# Changing a minibinder against a Pseudoxanthomonas nucleotidyltransferase family protein

The target is a nucleotidyltransferase family protein from Pseudoxanthomonas.

Target sequence: MPTSALHAGLHDALPELARTFRDPWWIIGSAAMALAGIPDIVPQDIDVLCSRRDALRLREAWIDHVDAAYQPADDARFRSTFARFTHLPMPLEVMGGLEVMTAIGWQELDVRDDVRIDVGGHAVRIPTREDQRRILLAFGREKDLAKAARIPAASEHPHVA

Starting binder sequence: MPLSPAAVRRLRARRRALKRQLRALSEEMLRNPAASRGAHDQQNPAVQFVLASVSEINKALAQ

Folding the sequences together gives this model.
Amino acid sequence: MPTSALHAGLHDALPELARTFRDPWWIIGSAAMALAGIPDIVPQDIDVLCSRRDALRLREAWIDHVDAAYQPADDARFRSTFARFTHLPMPLEVMGGLEVMTAIGWQELDVRDDVRIDVGGHAVRIPTREDQRRILLAFGREKDLAKAARIPAASEHPHVA
Amino acid sequence: MPLSPAAVRRLRARRRALKRQLRALSEEMLRNPAASRGAHDQQNPAVQFVLASVSEINKALAQ
Repeated sequence: MPTSALHAGLHDALPELARTFRDPWWIIGSAAMALAGIPDIVPQDIDVLCSRRDALRLREAWIDHVDAAYQPADDARFRSTFARFTHLPMPLEVMGGLEVMTAIGWQELDVRDDVRIDVGGHAVRIPTREDQRRILLAFGREKDLAKAARIPAASEHPHVA
Repeated sequence: MPLSPAAVRRLRARRRALKRQLRALSEEMLRNPAASRGAHDQQNPAVQFVLASVSEINKALAQ
């Protein structure tokens, strides 16, 4: 039973993502934070990290649903094979071969460690909480740093009051 | 202002052709990494033309 716009969006998207993608892929960003159980996260879209060729495959499969006028922010900081889709209960963005500008130039973003979450019978990969924090710190925008601060350290557990 | 059946068939045929064109552009980008360098590929004029054209066809078909 769907309980949120995120789960409704994933339920509708996952069959096509699973059918279309051939390389490893992950949900990242605030959707991944919510799936990992970080409290008080209300995702506004579903961010998907995938290979460049899988992003092209999905854009072809969903060409009728591409938001052709949308421009992703921060072109100087991020680059990818990008598309935004608006036919789902929640917008979905795909970032194929995502790179981030660093002091030594453009570096491809990777997911170093992940977990699987079941959503409507589909296995969905998200980075581990620690890897999500690493990724948000690498993104480095003020909003990303604020999100990273909301992810507890791996050994940190609230003591039962 | 519903479209005639002939106009609908014409728009659908054009949409199919645009989808083939996007596939050809995507295959070239994969074969030639230089063609895919830079910011987001939606700034590529040929890709942008195809995406915008399909969007306009879909708006017309939805009326």

All structures and outcomes here come from computation, and none has been measured experimentally.

## Trial 1: Leu22Tyr/Arg23Lys/Ala34Lys

The Leu22Tyr/Arg23Lys/Ala34Lys variant is predicted to bind more strongly than the starting binder, and it becomes the working design. In the binder's first helix, Leu22 rests against target Ile63. Tyr22 keeps that contact, extends to target Arg59 and Glu60, and hydrogen-bonds to the arginine. Lys23 preserves the salt bridge with target Glu60, while loop position 34 stays unengaged. Tyrosine, with its broad ring and polar tip, is the likeliest contributor, though it is not tested alone.

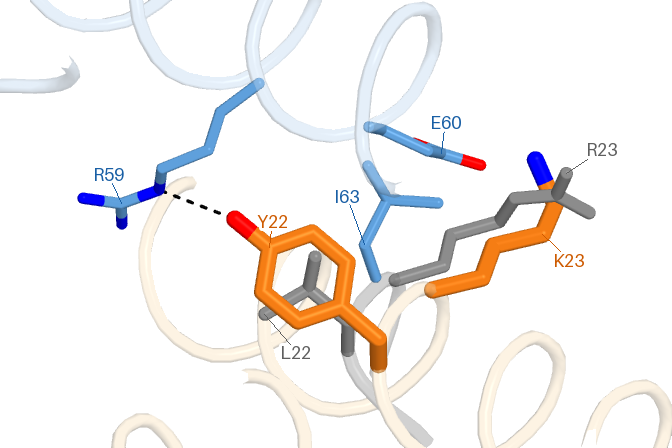
Leu22Tyr/Arg23Lys, with old side chains in gray, new ones in orange, and target Arg59, Glu60 and Ile63 in blue. Throughout, dashed lines are the polar contacts of just the one model drawn; the text goes by what most predictions agree on, which may be fewer bonds.

## Trial 2: Ala39Tyr/Ser55Leu

If you make Ala39Tyr/Ser55Leu in the working design, predicted binding goes down. In the second helix, Ala39 only brushes target Arg79 and Ser80, whereas Tyr39 lies against target Asp75, Ala76 and Phe78. Position 55, in the third helix, grazes target Ala68 either way. The contacts do not explain the loss, but they show that touching more surface need not help.

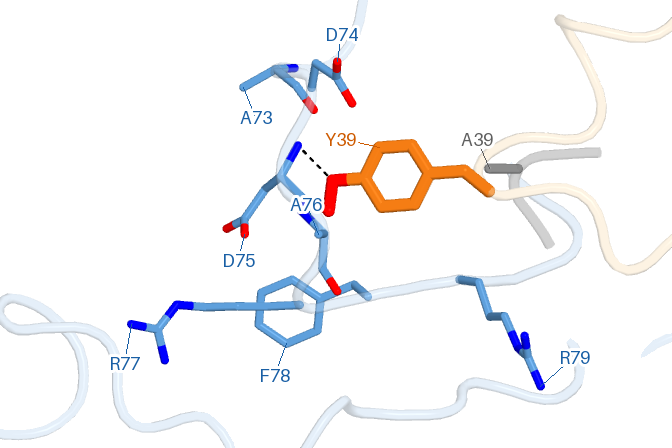
Ala39Tyr beside the target stretch from Ala73 to Arg79.

## Trial 3: Arg15Ala/Lys19Asn

With Arg15Ala/Lys19Asn, predicted affinity is greatly diminished versus the working design. In the first helix, Lys19 lies along target Ile63 and forms a salt bridge with target Asp64, which binder Arg15 just reaches. The variant cannot be placed reliably on the target. Removing positive charge beside the aspartate is a plausible cause, since short, neutral asparagine offers neither lysine's reach nor its charge.

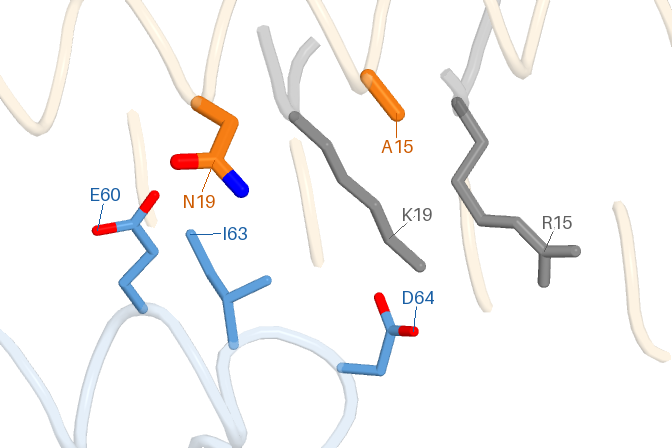
Arg15Ala/Lys19Asn with target Glu60, Ile63 and Asp64.

## Trial 4: Leu30Pro/Gln42Arg

The Leu30Pro/Gln42Arg variant is expected to bind far more weakly than the working design. Leu30, late in the first helix, sits against target Arg53 and Leu56, and Gln42, in the second, skims target Gln71 and Phe82. No dependable binding arrangement emerges for the variant. Proline lacks the backbone amide hydrogen that helices use, so it may distort this part of the binder.

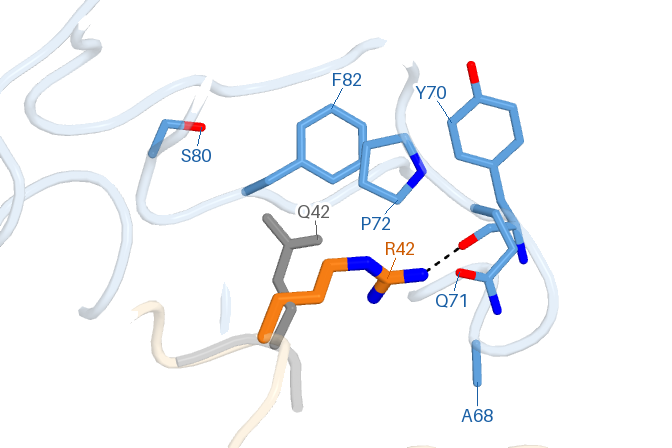
Gln42Arg among target residues including Gln71 and Phe82.

## Trial 5: Lys23Tyr/Ser36Asp

If you make Lys23Tyr/Ser36Asp, predicted binding drops sharply. The binder settles differently, with Tyr23 against target Arg59, Ile63 and Val66 and the salt bridge to target Glu60 gone. In the binder's loop, Ser36 hydrogen-bonds to target Arg52, but Asp36 finds no lasting partner. A complementary charge does not guarantee a salt bridge, and either change could account for the decline.

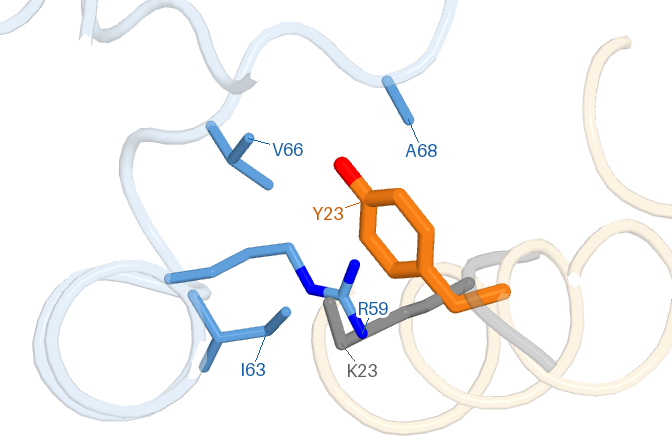
Lys23Tyr with target Arg59, Ile63, Val66 and Ala68, the old binder overlaid on the new pose.

## Trial 6: Gly38Glu/Gln42Arg/Lys59Arg

With Gly38Glu/Gln42Arg/Lys59Arg, predicted affinity is roughly retained, and the working design stays as it is. The second-helix changes give up only glancing contacts, Gly38 with target Arg79 and Gln42 with target Gln71 and Phe82. Binder position 59, in the third helix, is unengaged before and after. That Gln42Arg is tolerated here points toward proline as the trouble in trial 4.

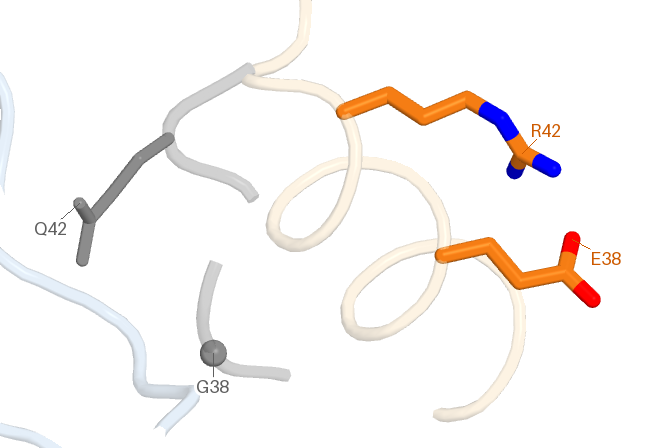
Gly38Glu/Gln42Arg, the old binder overlaid on the new pose, with no target residue near enough to draw.

## Trial 7: Arg15His/Leu30Pro/Leu51Lys

The Arg15His/Leu30Pro/Leu51Lys variant is predicted to bind much more weakly than the working design. Its placement is too uncertain to read new contacts. Besides putting proline in a helix again and replacing the arginine near target Asp64, it removes third-helix Leu51 from target Ile63 and Val66. Burying lysine's charge against those nonpolar side chains would probably be costly, but the effects cannot be separated.

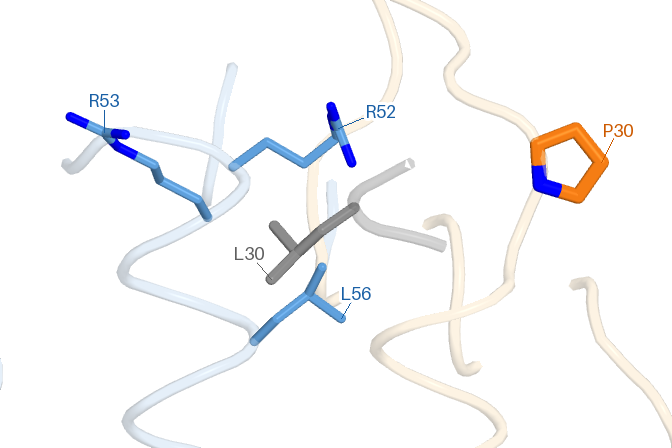
Leu30Pro with target Arg52, Arg53 and Leu56, the variant overlaid on the earlier design's pose.

## Trial 8: Tyr22Leu/Gly38Arg

If you make Tyr22Leu/Gly38Arg, modelled binding goes down. Leu22 still meets target Arg59 and Ile63, but loses the hydrogen bond to the arginine and the contact with target Glu60. Arg38 has no steady partner. Binder Ser26 and Val54 regain their starting contacts with target Leu56 and Ile63, respectively, apparently without compensating. This supports a useful role for Tyr22.

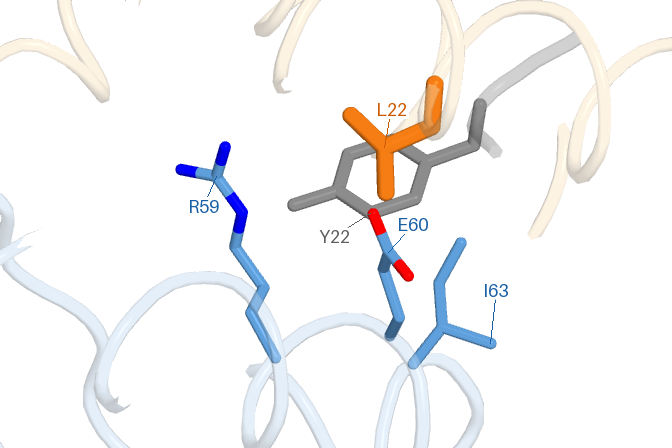
Tyr22Leu with target Arg59, Glu60 and Ile63.

## Trial 9: Ala39Met/Leu51Ala

With Ala39Met/Leu51Ala, computed affinity is diminished versus the working design. Met39 makes fuller contact with target Arg79 than alanine does, but Ala51 scarcely reaches target Ile63 and Val66, which leucine covers. A lone methyl group probably leaves this hydrophobic patch underfilled. Enlarging position 39 may also contribute, since it accompanies the loss in trial 2 as well.

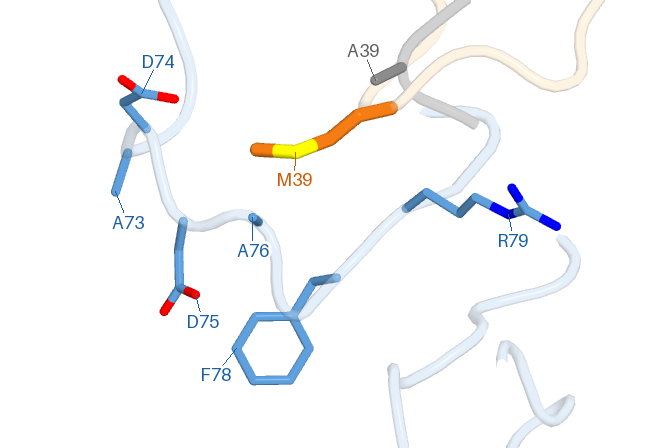
Ala39Met near target residues including Asp75, Phe78 and Arg79.

## Trial 10: His40Thr/Asp41Leu

The His40Thr/Asp41Leu variant is predicted to bind far more strongly than the working design, and both changes are carried forward. In the second helix, His40 has already lost its starting contacts around target Ser80, and Thr40 makes no steady ones. Asp41 touches target Thr81 and forms a salt bridge with target Arg59, whereas Leu41 simply leans on that arginine.

Elsewhere, binder Leu30 gains a backbone hydrogen bond to target Arg52, binder Pro33 settles against the same residue, and binder Ser36 hydrogen-bonds to target Thr81. Arginine has a hydrocarbon stem as well as a charge, and nonpolar contact with it may let the binder's loop seat better. Neither change can take the credit alone.

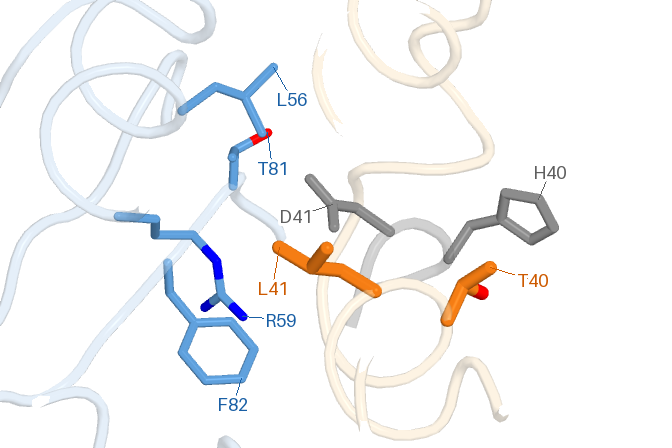
His40Thr/Asp41Leu with target Leu56, Arg59, Thr81 and Phe82.

## Trial 11: Met29Ile/Ala35Ser

If you make Met29Ile/Ala35Ser in the new working design, predicted binding falls steeply. First-helix Met29 lies on target Leu56 and makes a backbone hydrogen bond to target Arg52, while Ile29 only grazes the leucine. Binder Leu30 and Pro33 also lose their hold on that arginine. Loop position 35 remains unengaged, so the likelier cause is that isoleucine, branched near the backbone, cannot fit where flexible methionine does.

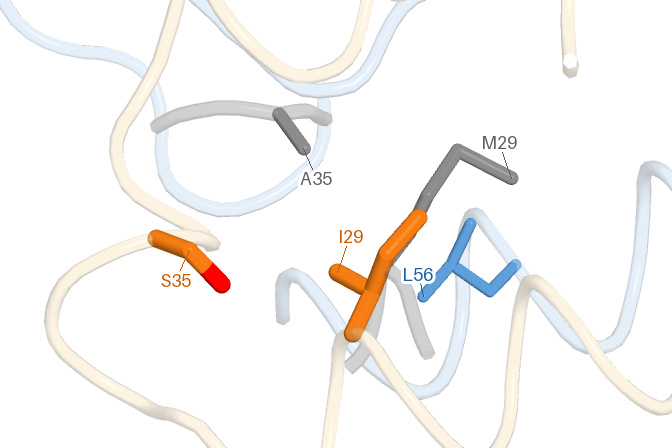
Met29Ile/Ala35Ser with target Leu56.

## Trial 12: Leu30Glu/Ala52Arg

With Leu30Glu/Ala52Arg, predicted affinity is improved, and both changes join the working design. Glu30 gives up leucine's contact with target Leu56 but keeps the backbone hydrogen bond to target Arg52. It still lies along target Arg53 and now forms a salt bridge with it. The binder's own new Arg52, in the third helix, merely brushes target Ala68 and Ala69, so the charge pair is the more probable explanation.

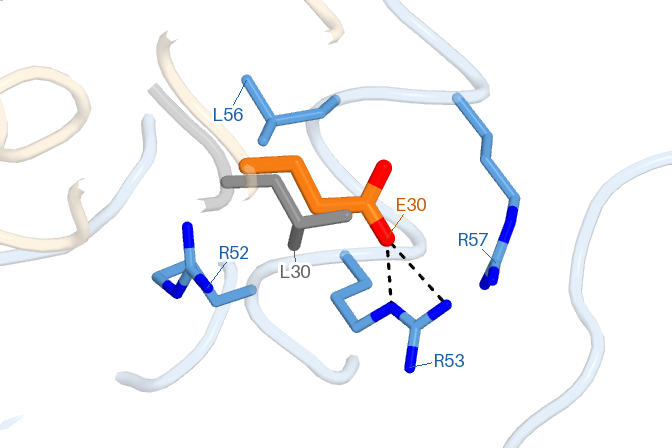
Leu30Glu with target Arg52, Arg53, Leu56 and Arg57.

## Trial 13: Met29Trp/Ser36Leu

The Met29Trp/Ser36Leu variant is expected to bind much more weakly than the working design. Neither new residue holds the target steadily. Methionine's contacts with target Arg52 and Leu56 disappear, as do serine's hydrogen bonds to target Arg52 and Thr81 and the salt bridge from binder Glu30. Tryptophan may be too bulky here, and leucine has no hydroxyl to replace serine's.

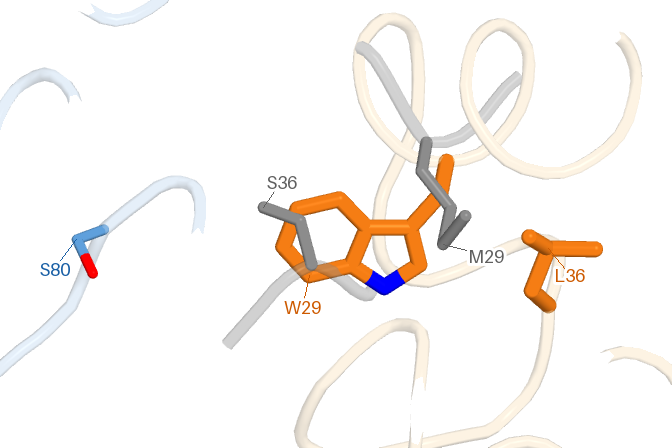
Met29Trp/Ser36Leu with target Ser80, the old binder overlaid on the new pose.

## Trial 14: Gln21Arg/Ser26Ala/Asn32Ile

If you make Gln21Arg/Ser26Ala/Asn32Ile, computed binding goes down a long way. The local effects look mild: in the first helix, position 21 stays unengaged and Ala26 sits more firmly on target Leu56, while loop residue Ile32 just reaches target Arg52. However, the binder shifts. Its Glu30 loses both hydrogen bond and salt bridge, and its Arg37 approaches the like charge of target Arg52. This rearrangement may explain the loss, though its trigger is unclear.

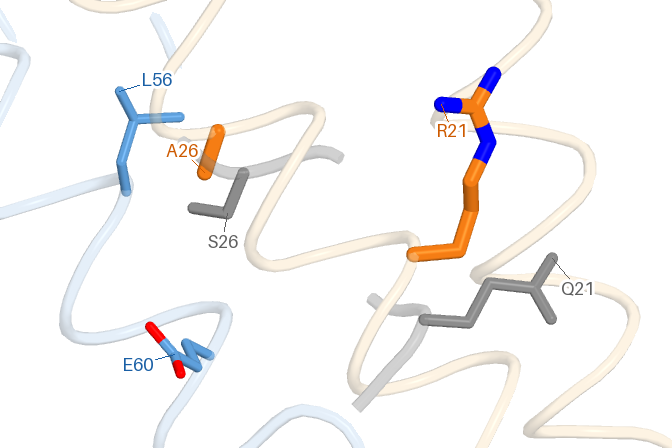
Gln21Arg/Ser26Ala with target Leu56 and Glu60.

## Trial 15: Met29Ile/Ser55Ala

With Met29Ile/Ser55Ala, predicted affinity is far below that of the working design. Ile29 loses methionine's contacts with target Arg52 and Leu56, binder Glu30 leaves target Arg53, and binder Pro33 leaves target Arg52. Position 55 has no stable contact either way. Met29Ile has now accompanied large losses with different companion changes, which strengthens the case for methionine.

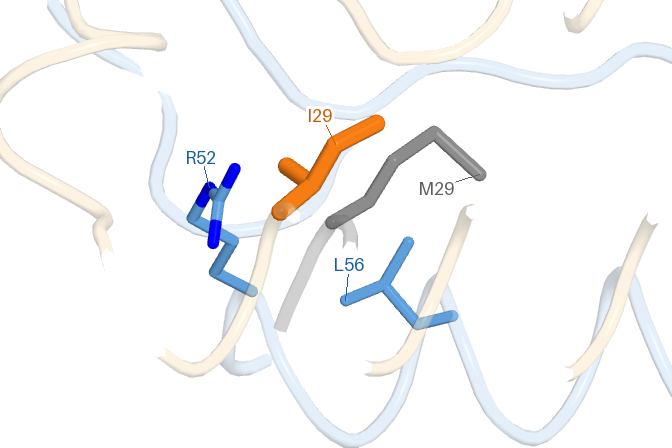
Met29Ile with target Arg52 and Leu56.

## Trial 16: Tyr22Arg/Leu51Tyr

The Tyr22Arg/Leu51Tyr variant is predicted to bind far more weakly than the working design. Tyr22 hydrogen-bonds to target Arg59, and Leu51 fits against target Ile63, Val66 and Ala68, but the variant yields no trustworthy placement. Arg22 might be repelled by the target's arginine, and Tyr51 might crowd a patch that suits leucine.

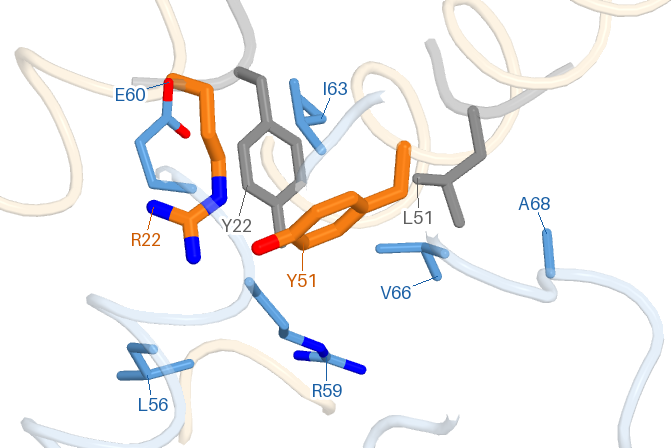
Tyr22Arg/Leu51Tyr with target residues including Arg59, Ile63 and Val66.

## The final design and what this target wants

The best design comes from trial 12 and carries Leu22Tyr/Arg23Lys/Leu30Glu/Ala34Lys/His40Thr/Asp41Leu/Ala52Arg. It is predicted to bind far more strongly than the starting binder, with a confidently modelled interface.

Final binder sequence: MPLSPAAVRRLRARRRALKRQYKALSEEMERNPKASRGATLQQNPAVQFVLRSVSEINKALAQ

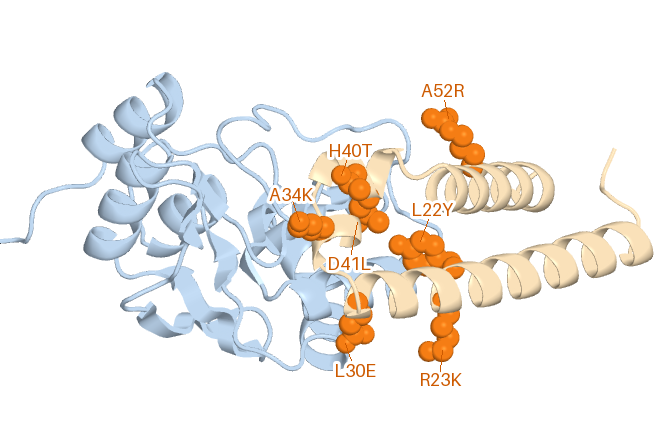
The final complex, with the target in pale blue, the binder in pale orange and side chains that differ from the start as orange spheres.

Along the binder's first helix, the predictions favor complementary charges: Lys19 for target Asp64, Lys23 for target Glu60, and Glu30 for target Arg53. They also favor a hydrogen-bonding aromatic, Tyr22, beside target Arg59, and flexible, nonpolar Met29 on target Leu56.

Further along, they favor small, polar Ser36 between target Arg52 and Thr81, nonpolar Leu41 (introduced with Thr40) on target Arg59, and medium-sized, hydrophobic Leu51 on target Ile63, Val66 and Ala68. In the final model, binder Gln42 hydrogen-bonds to target Arg59 and the backbone of target Asp67, Ala68 and Tyr70, so its earlier tolerance of change may no longer hold.

The predictions argue against proline at binder position 30, isoleucine or tryptophan at 29, larger residues at 39, losing the positive charge at 19 or 23, and replacing Tyr22, Ser36 or Leu51. Because every trial combines changes, each of these preferences remains an inference.